Designing a minibinder against a DUF1636 domain-containing protein

The target is a DUF1636 domain-containing protein from Alphaproteobacteria, and the binder is a 64-residue minibinder.

Target sequence: MHTTLSICITCGMKQRDEQGNKLPNPESEKLAAATTTLLADTDIKVRLVRCISICDTPIAWALQHPQKHTSSFAPATTAEDLAATARAYHASPASKLPKKDMPPAIAPTIISRIPPTE

Starting binder sequence: SSNEFGYSPEFAKDPENMMEIAKDIASSKNPKRTIRVYARMIGMSVEDFAERVEPYIEAVKEDE

A model of the two together, with the target as the first chain:
Amino acid sequence: MHTTLSICITCGMKQRDEQGNKLPNPESEKLAAATTTLLADTDIKVRLVRCISICDTPIAWALQHPQKHTSSFAPATTAEDLAATARAYHASPASKLPKKDMPPAIAPTIISRIPPTE
Amino acid sequence: SSNEFGYSPEFAKDPENMMEIAKDIASSKNPKRTIRVYARMIGMSVEDFAERVEPYIEAVKEDE
């Protein structure tokens, strides 16, 4: 089972392709690449996802593990803060990562914490 | 079957999950946005999820 960090690719985008899909936000792609690099020594998976319904506060992101609460955040801050939060979430025995174990800029950005799938 | 986030509408049938979600929504600075995020992550329409969670939100408010 893996910890997954999901970054929304459509936050703040107005332009669409020929099929009507919003174009990727280049800032989301840059954030995902930088965060992936910072987490390269781990098995935390960074992925891009389409809209998670927090488009008014770009960029939205989330941390998941099947046995832990899914935490959603907006706006994203820095790749360093995202990576630090992901490491703490991954290593924590708690289903909900305590706010004191997050970078100070991250705790106020929590939008939701959904009970585990398992 | 579960969605890309590992959830399904069956998740919203568990009263314990729904009570916890309702507490989170009731304490949210932006309850409507929080409802939209839950609906998206679980894989329900916003309308269906809002209807499902409403009795639990009322229960949370009455226990104050």

Every structure and every outcome described here was computed by a structure prediction model; no binding was measured in an assay.

The first trial took the starting design as the baseline and tested R40H. Arg40 sits on the binder's third helix, where its side chain hydrogen-bonded to the backbone of the target's Arg50 and Cys51 and lay against the target's Ile52. The predicted effect of R40H on target engagement was comparable to the baseline, so the starting design stayed in place. In the model, His40 kept the hydrogen bond to the backbone of Cys51, lost the one to Arg50, and rested on Cys51, Ile52 and Ser53. The likely reason for the tie is that histidine is also polar and large enough to cover this loop, so one contact was traded for others.

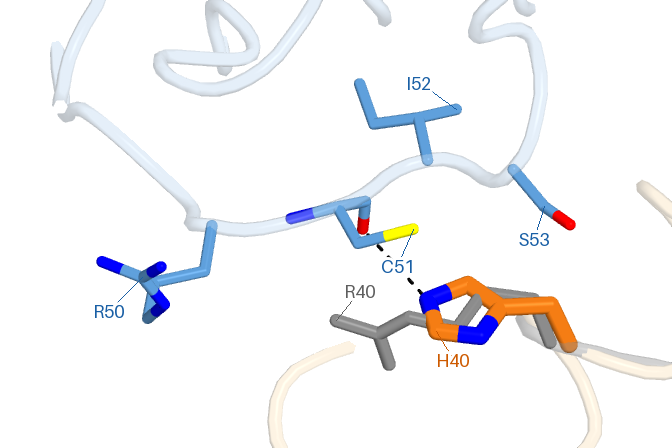
Close-up of R40H near target residues Arg50, Cys51, Ile52 and Ser53, with the old side chain in gray, the new one in orange and the target's residues in blue. Throughout, dashed lines are the polar contacts of just the one model drawn; the discussion ignores those that don't recur across predictions.

The second trial tested Y7L, again on the starting design. Tyr7 lies in the loop at the start of the binder. Its side chain hydrogen-bonded to the target's Thr70 and to the backbone of Ile114 and Pro115, while its ring packed against Thr70, Ile114 and Thr117. In silico, the Y7L variant's affinity declined sharply relative to the baseline, and the mutation was dropped. The model no longer placed the binder with any confidence, so there are no new contacts to read. Leucine is greasy but has no hydroxyl and no aromatic ring, so it probably could not replace either half of tyrosine's role.

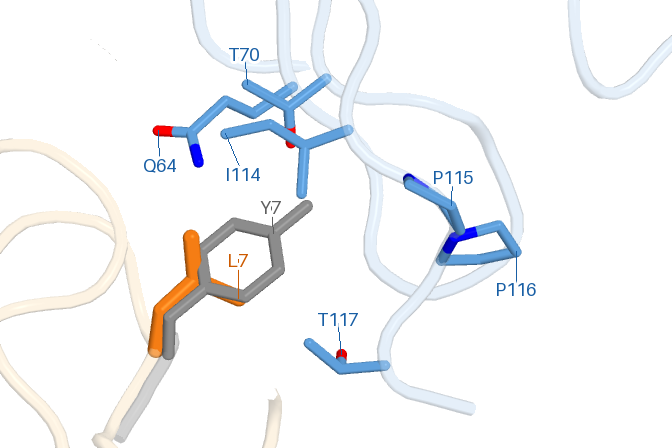
Close-up of Y7L, with target residues Gln64, Thr70, Ile114, Pro115, Pro116 and Thr117.

The third trial combined two mutations on the starting design, G6Y and K29R. Gly6, in the same opening loop, came only marginally near the target's Thr117. Lys29, in the loop between the second and third helices, had no lasting contact with the target. With G6Y and K29R in place, the target was predicted to be engaged far worse than by the baseline, which was kept. Once more the model gave no trustworthy placement. The two mutations were not separated, so neither can be blamed outright. One plausible factor is bulk: G6Y puts a large ring where there had been no side chain, right beside Tyr7, whereas K29R keeps the positive charge.

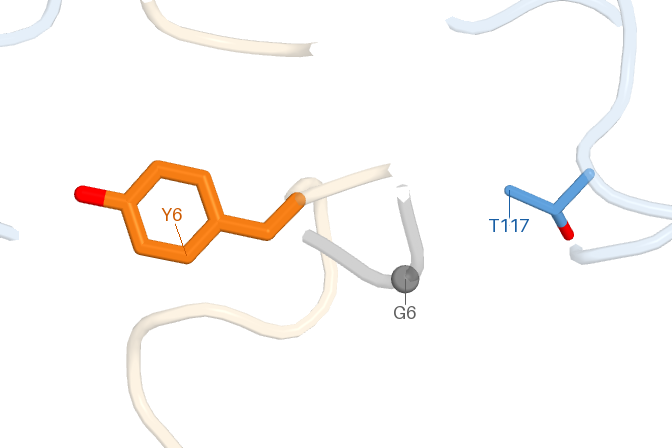
Close-up of G6Y, with the variant laid onto the earlier design's pose, near target residue Thr117.

The fourth trial tested M41A on the starting design. Met41, on the third helix, packed against the target's Ile114, a strand residue. M41A was predicted to weaken binding, and the baseline did not change. Ala41 hardly reached Ile114. Elsewhere, the binder's Arg40 shifted its contacts from Cys51 and Ile52 to Ser53, and Phe5 lost its contact with Val49. Alanine is much smaller than methionine, so the likely cost was lost hydrophobic contact.

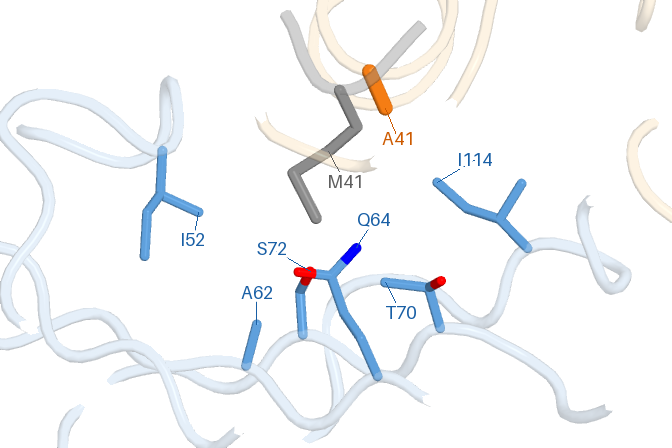
Close-up of M41A, with target residues Ile52, Ala62, Gln64, Thr70, Ser72 and Ile114.

The fifth trial tested S28M, still on the starting design. Ser28 is in the loop before the third helix and had no steady contact with the target. The model's annotation for the binder was that S28M makes it bind the target better, and this variant became the new baseline. Met28 now packed against the target's Ile111. Around it, the binder's Asp24 came to rest on Arg113 and Thr34 on Ser112. Some contacts disappeared too, including the salt bridge from Glu20 to Lys96 and Tyr7's hydrogen bond to the backbone of Ile114. The gain probably reflects a hydrophobic side chain meeting a hydrophobic isoleucine where serine had offered nothing.

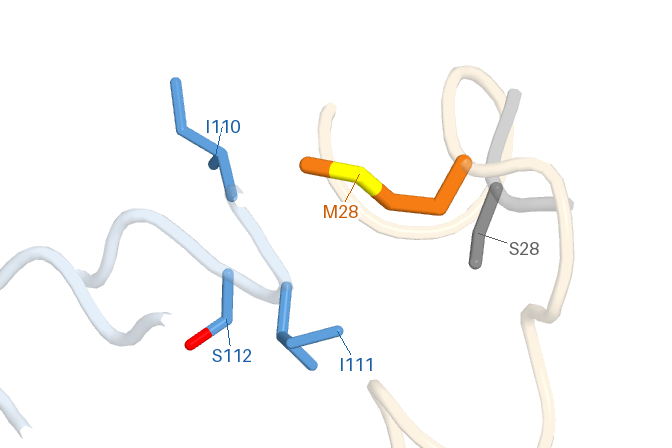
Close-up of S28M, with target residues Ile110, Ile111 and Ser112.

The sixth trial tested F5L on the new baseline, which carries S28M. Phe5, in the opening loop, packed on the target's Val49 and Gln64, and its backbone hydrogen-bonded to Gln64. A quick computed pass on F5L suggested that it hurts binding, so it was not carried forward. Leu5 kept the backbone hydrogen bond and the contact with Gln64, but touched Ile52 instead of Val49. Glu20 also lost its hydrogen bond to His69. Leucine is hydrophobic but smaller than phenylalanine and has no ring, so it probably covered this patch less fully.

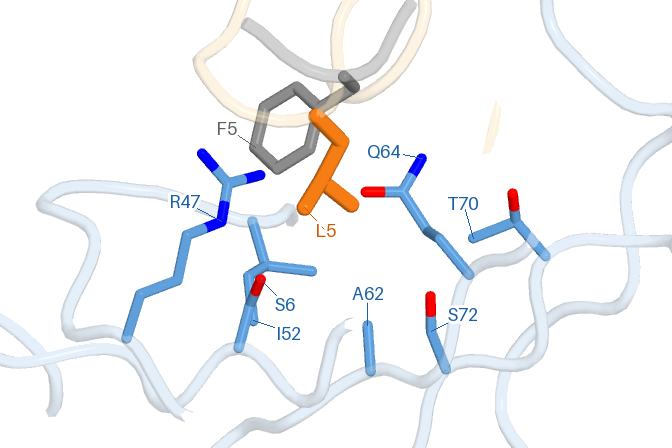
Close-up of F5L, with target residues Ser6, Arg47, Ile52, Ala62, Gln64, Thr70 and Ser72.

The seventh trial returned to position 40 with R40N, on the S28M baseline. Arg40 was hydrogen-bonded to the backbone of the target's Arg50 and Cys51 and packed on Ile52. The predicted effect of R40N on target engagement was a reduction relative to the baseline, which remained in place. Asn40 still hydrogen-bonded to the backbone of Cys51, touched Ile52 and Ser53, and added a hydrogen bond to Ser53. Those local contacts do not explain the loss. Met28 did lose its contact with Ile111 in this model, though whether that caused the decline is unclear.

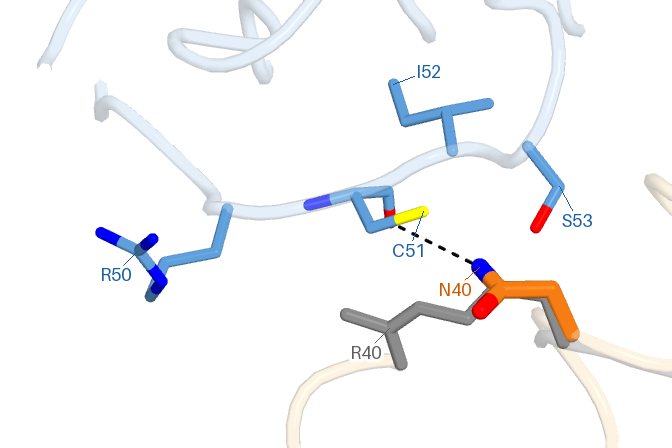
Close-up of R40N, with target residues Arg50, Cys51, Ile52 and Ser53.

The eighth trial tested E4K on the same baseline. Glu4, in the opening loop, used its backbone to hydrogen-bond to the target's Arg47. In silico, the E4K variant's affinity declined relative to the baseline, and Glu4 was kept. Lys4 made the same backbone hydrogen bond, as might be expected of a contact that does not involve the side chain. The likely difference is charge: the mutation swaps a negative side chain for a positive one close to a positively charged arginine.

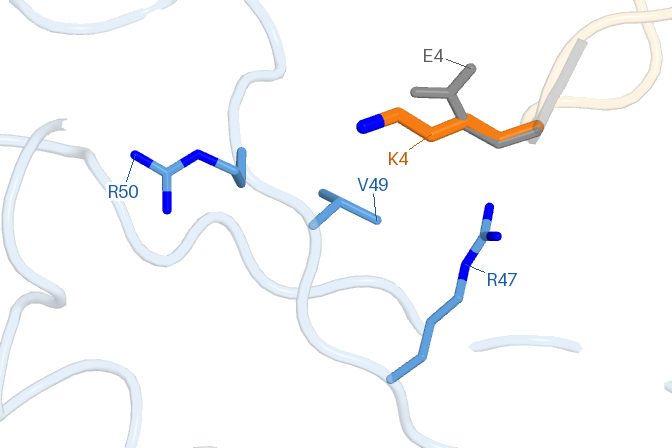
Close-up of E4K, with target residues Arg47, Val49 and Arg50.

The ninth trial tested T34S, also on the S28M baseline. Thr34, on the third helix, hydrogen-bonded through its side chain to the backbone of the target's Ile111 and packed on Ser112. With T34S in place, the target was predicted to be engaged better than by the baseline, and the variant took over as the new one. Ser34 kept the hydrogen bond and now rested on Ile111. Tyr7 regained its hydrogen bond to the backbone of Ile114, and Asp24 exchanged its contacts with Arg113 for a salt bridge to Lys96. Serine keeps threonine's hydroxyl while dropping a methyl group, which may have let the helix settle a little differently.

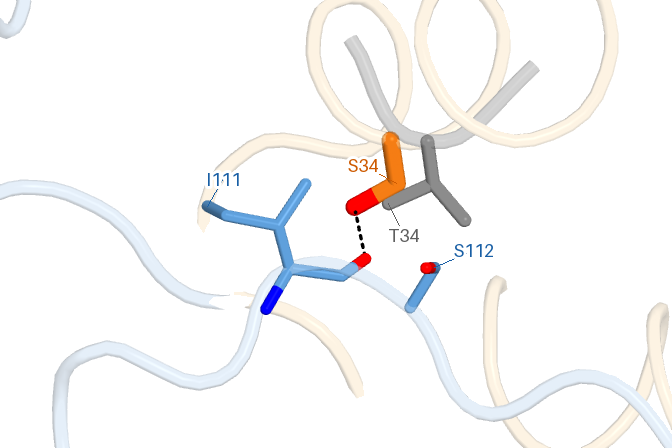
Close-up of T34S, with target residues Ile111 and Ser112.

The tenth trial paired D24E with R40H, on the baseline carrying S28M and T34S. Asp24, on the second helix, formed a salt bridge with the target's Lys96. Arg40 hydrogen-bonded to the backbone of Cys51 and packed on Ile52. Together, D24E and R40H were predicted to improve binding, and both were carried forward. Glu24 formed salt bridges with both Lys96 and Arg113 and also packed on Arg113. His40 kept the hydrogen bond to Cys51 and spread over Cys51, Ile52 and Ser53. Glutamate has the same charge as aspartate on a longer side chain, which probably helps it serve two positive partners. R40H alone had made no difference on the starting design, which hints at D24E, but D24E was never tested by itself.

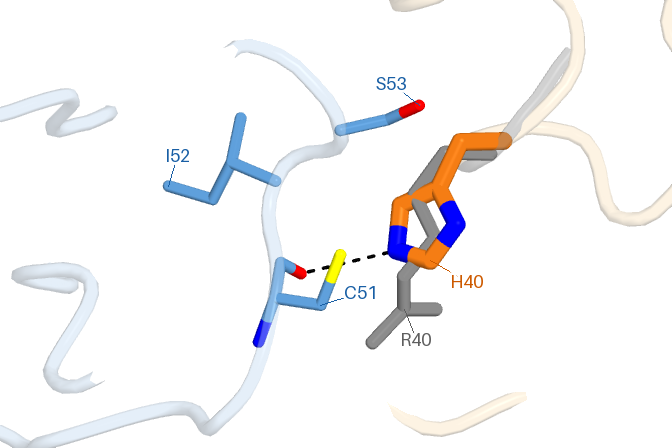
Close-up of R40H from the paired variant, with target residues Cys51, Ile52 and Ser53.

The eleventh trial tested H40Y on this newest baseline. His40 hydrogen-bonded to the backbone of the target's Cys51 and packed on Cys51, Ile52 and Ser53. The computed annotation was that H40Y makes the binder bind the target no differently, so histidine stayed. Tyr40 packed on the same three residues without the hydrogen bond. Both side chains are aromatic, and the shared packing probably matters more here than that one polar contact.

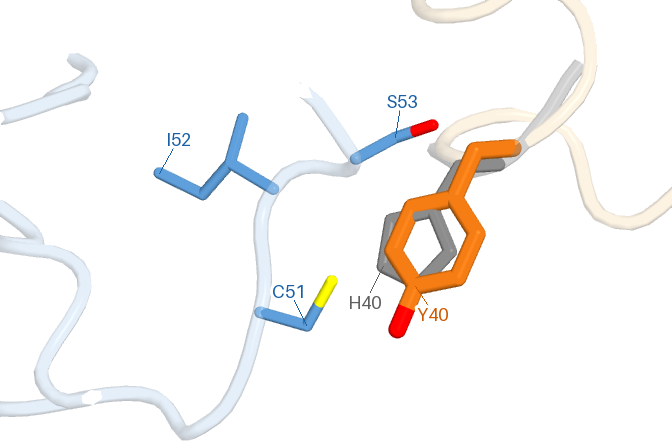
Close-up of H40Y, with target residues Cys51, Ile52 and Ser53.

The twelfth trial tested E20N on the unchanged baseline. Glu20, on the second helix, hydrogen-bonded to the target's His69 and packed on Pro115. A quick pass on E20N predicted it to be binding-neutral, and the baseline stood. Asn20 still packed on Pro115 but lost the hydrogen bond to His69, which suggests that this bond contributes little.

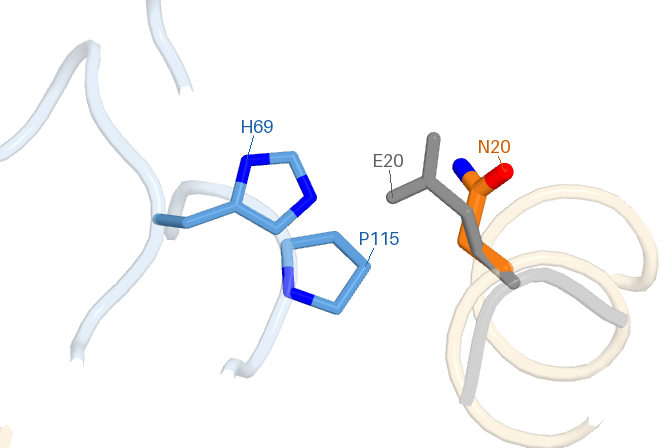
Close-up of E20N, with target residues His69 and Pro115.

The thirteenth trial put a different residue at the same position, E20K. The starting point was the same: Glu20 bonded to His69 and resting on Pro115. The predicted effect of E20K on target engagement was comparable to the baseline, which was retained. Lys20 also kept only the contact with Pro115. Even a reversal of charge was tolerated, so this position probably asks for little beyond some cover over the proline.

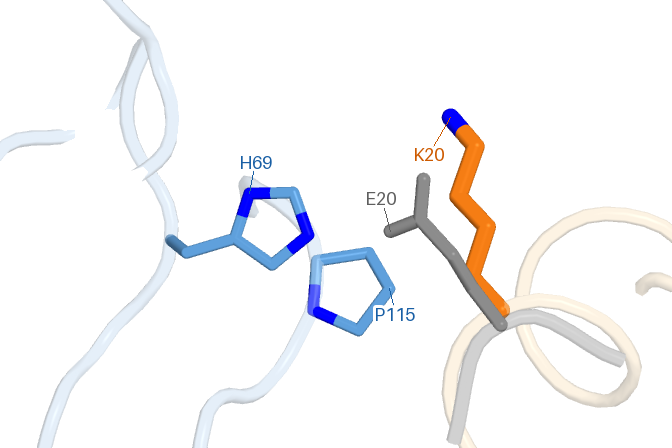
Close-up of E20K, with target residues His69 and Pro115.

The fourteenth trial combined Y7I with H40R. Tyr7 had its full set of contacts: hydrogen bonds to Thr70 and to the backbone of Ile114 and Pro115, and packing on Thr70, Ile114 and Thr117. His40 was seated on the loop from Cys51 to Ser53. In silico, the affinity of the variant with Y7I and H40R declined steeply relative to the baseline, and neither mutation was kept. Ile7 touched only Ile114, while Arg40 returned to its earlier contacts with Cys51 and Ile52. The pair was not split, but the loss of tyrosine's hydroxyl and ring is the likelier cause, since Y7L alone had fared just as badly and arginine and histidine had tied on the starting design.

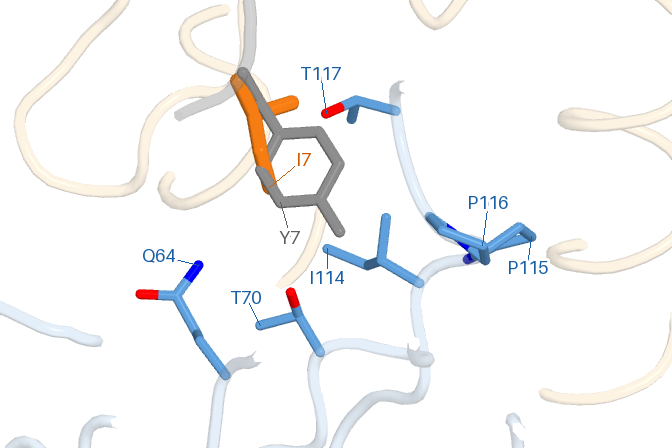
Close-up of Y7I, with target residues Gln64, Thr70, Ile114, Pro115, Pro116 and Thr117.

The fifteenth trial tested S34D on the same baseline. Ser34 hydrogen-bonded to the backbone of the target's Ile111 and packed on that residue. With S34D in place, the target was predicted to be engaged worse than by the baseline, and serine stayed. Asp34 had only a faint contact with Ile111 and no hydrogen bond. Arg33 also lost its hydrogen bond to Thr57, and Met41 its contact with Thr70. A negative charge is probably a poor match for a hydrophobic isoleucine.

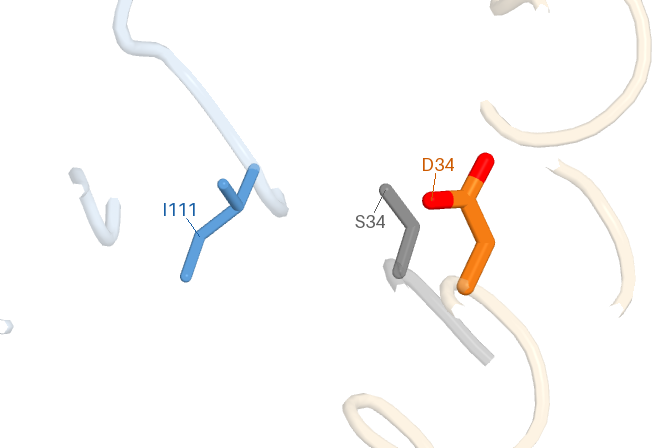
Close-up of S34D, with target residue Ile111.

The sixteenth trial joined Y7F with V37Y. Tyr7 made the hydrogen bonds and packing already described, and Val37, on the third helix, packed on the target's Ile54 and Ile111. Y7F and V37Y together were predicted to weaken binding, and the baseline was kept. Phe7 still packed on Thr70, Ile114 and Thr117 but made none of tyrosine's hydrogen bonds. Tyr37 touched the same two isoleucines as valine had, while nearby Ser34 lost its contacts with Ile111. The missing hydroxyl at position 7 probably contributed, but the larger side chain at position 37 may have as well.

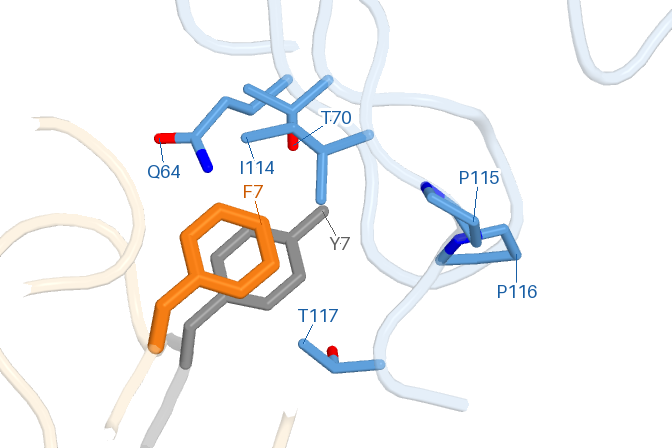
Close-up of Y7F, with target residues Gln64, Thr70, Ile114, Pro115, Pro116 and Thr117.

The overall best design is therefore the one from the tenth trial, carrying S28M, T34S, D24E and R40H. It was predicted to bind far better than the starting design, with a confidently modelled interface.

Final binder sequence: SSNEFGYSPEFAKDPENMMEIAKEIASMKNPKRSIRVYAHMIGMSVEDFAERVEPYIEAVKEDE

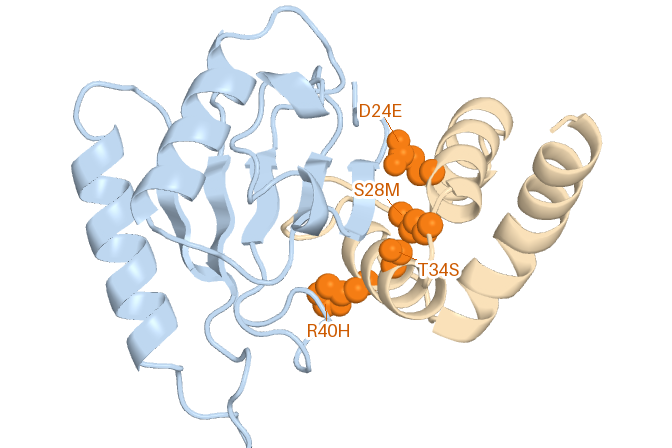
The whole final complex, with the target in pale blue, the binder in pale orange and the side chains that differ from the start shown as orange spheres.

What does this target want from a binder? The predictions favor a tyrosine at position 7 above all, because it both packs on and hydrogen-bonds to the target's Thr70 and the stretch from Ile114 to Thr117. Leucine alone was far worse there, and the variants containing isoleucine or phenylalanine also lost ground, though each came with a second mutation. Next to it, position 5 favors the large aromatic phenylalanine over leucine.

On the third helix and the loop before it, the predictions favor hydrophobic side chains facing the target's isoleucines: methionine at 41 for Ile114 and methionine at 28 for Ile111. Position 34 favors a small side chain with a hydroxyl, serine ahead of threonine, and not a negative charge. Valine at 37 sits well on Ile54 and Ile111, but its replacement was only tried alongside Y7F.

Charge matters near the target's basic residues. Glutamate at 24 appears suited to Lys96 and Arg113, although its benefit was never separated from that of R40H, and a lysine at position 4, near Arg47, was predicted to be harmful. Other positions are more forgiving. Position 40 accepted arginine, histidine or tyrosine about equally but not asparagine, and position 20 accepted glutamate, asparagine or lysine. The things to avoid are trimming the hydrophobic contacts, removing Tyr7's hydroxyl or ring, and, more tentatively, adding bulk at Gly6, which was tested only together with K29R.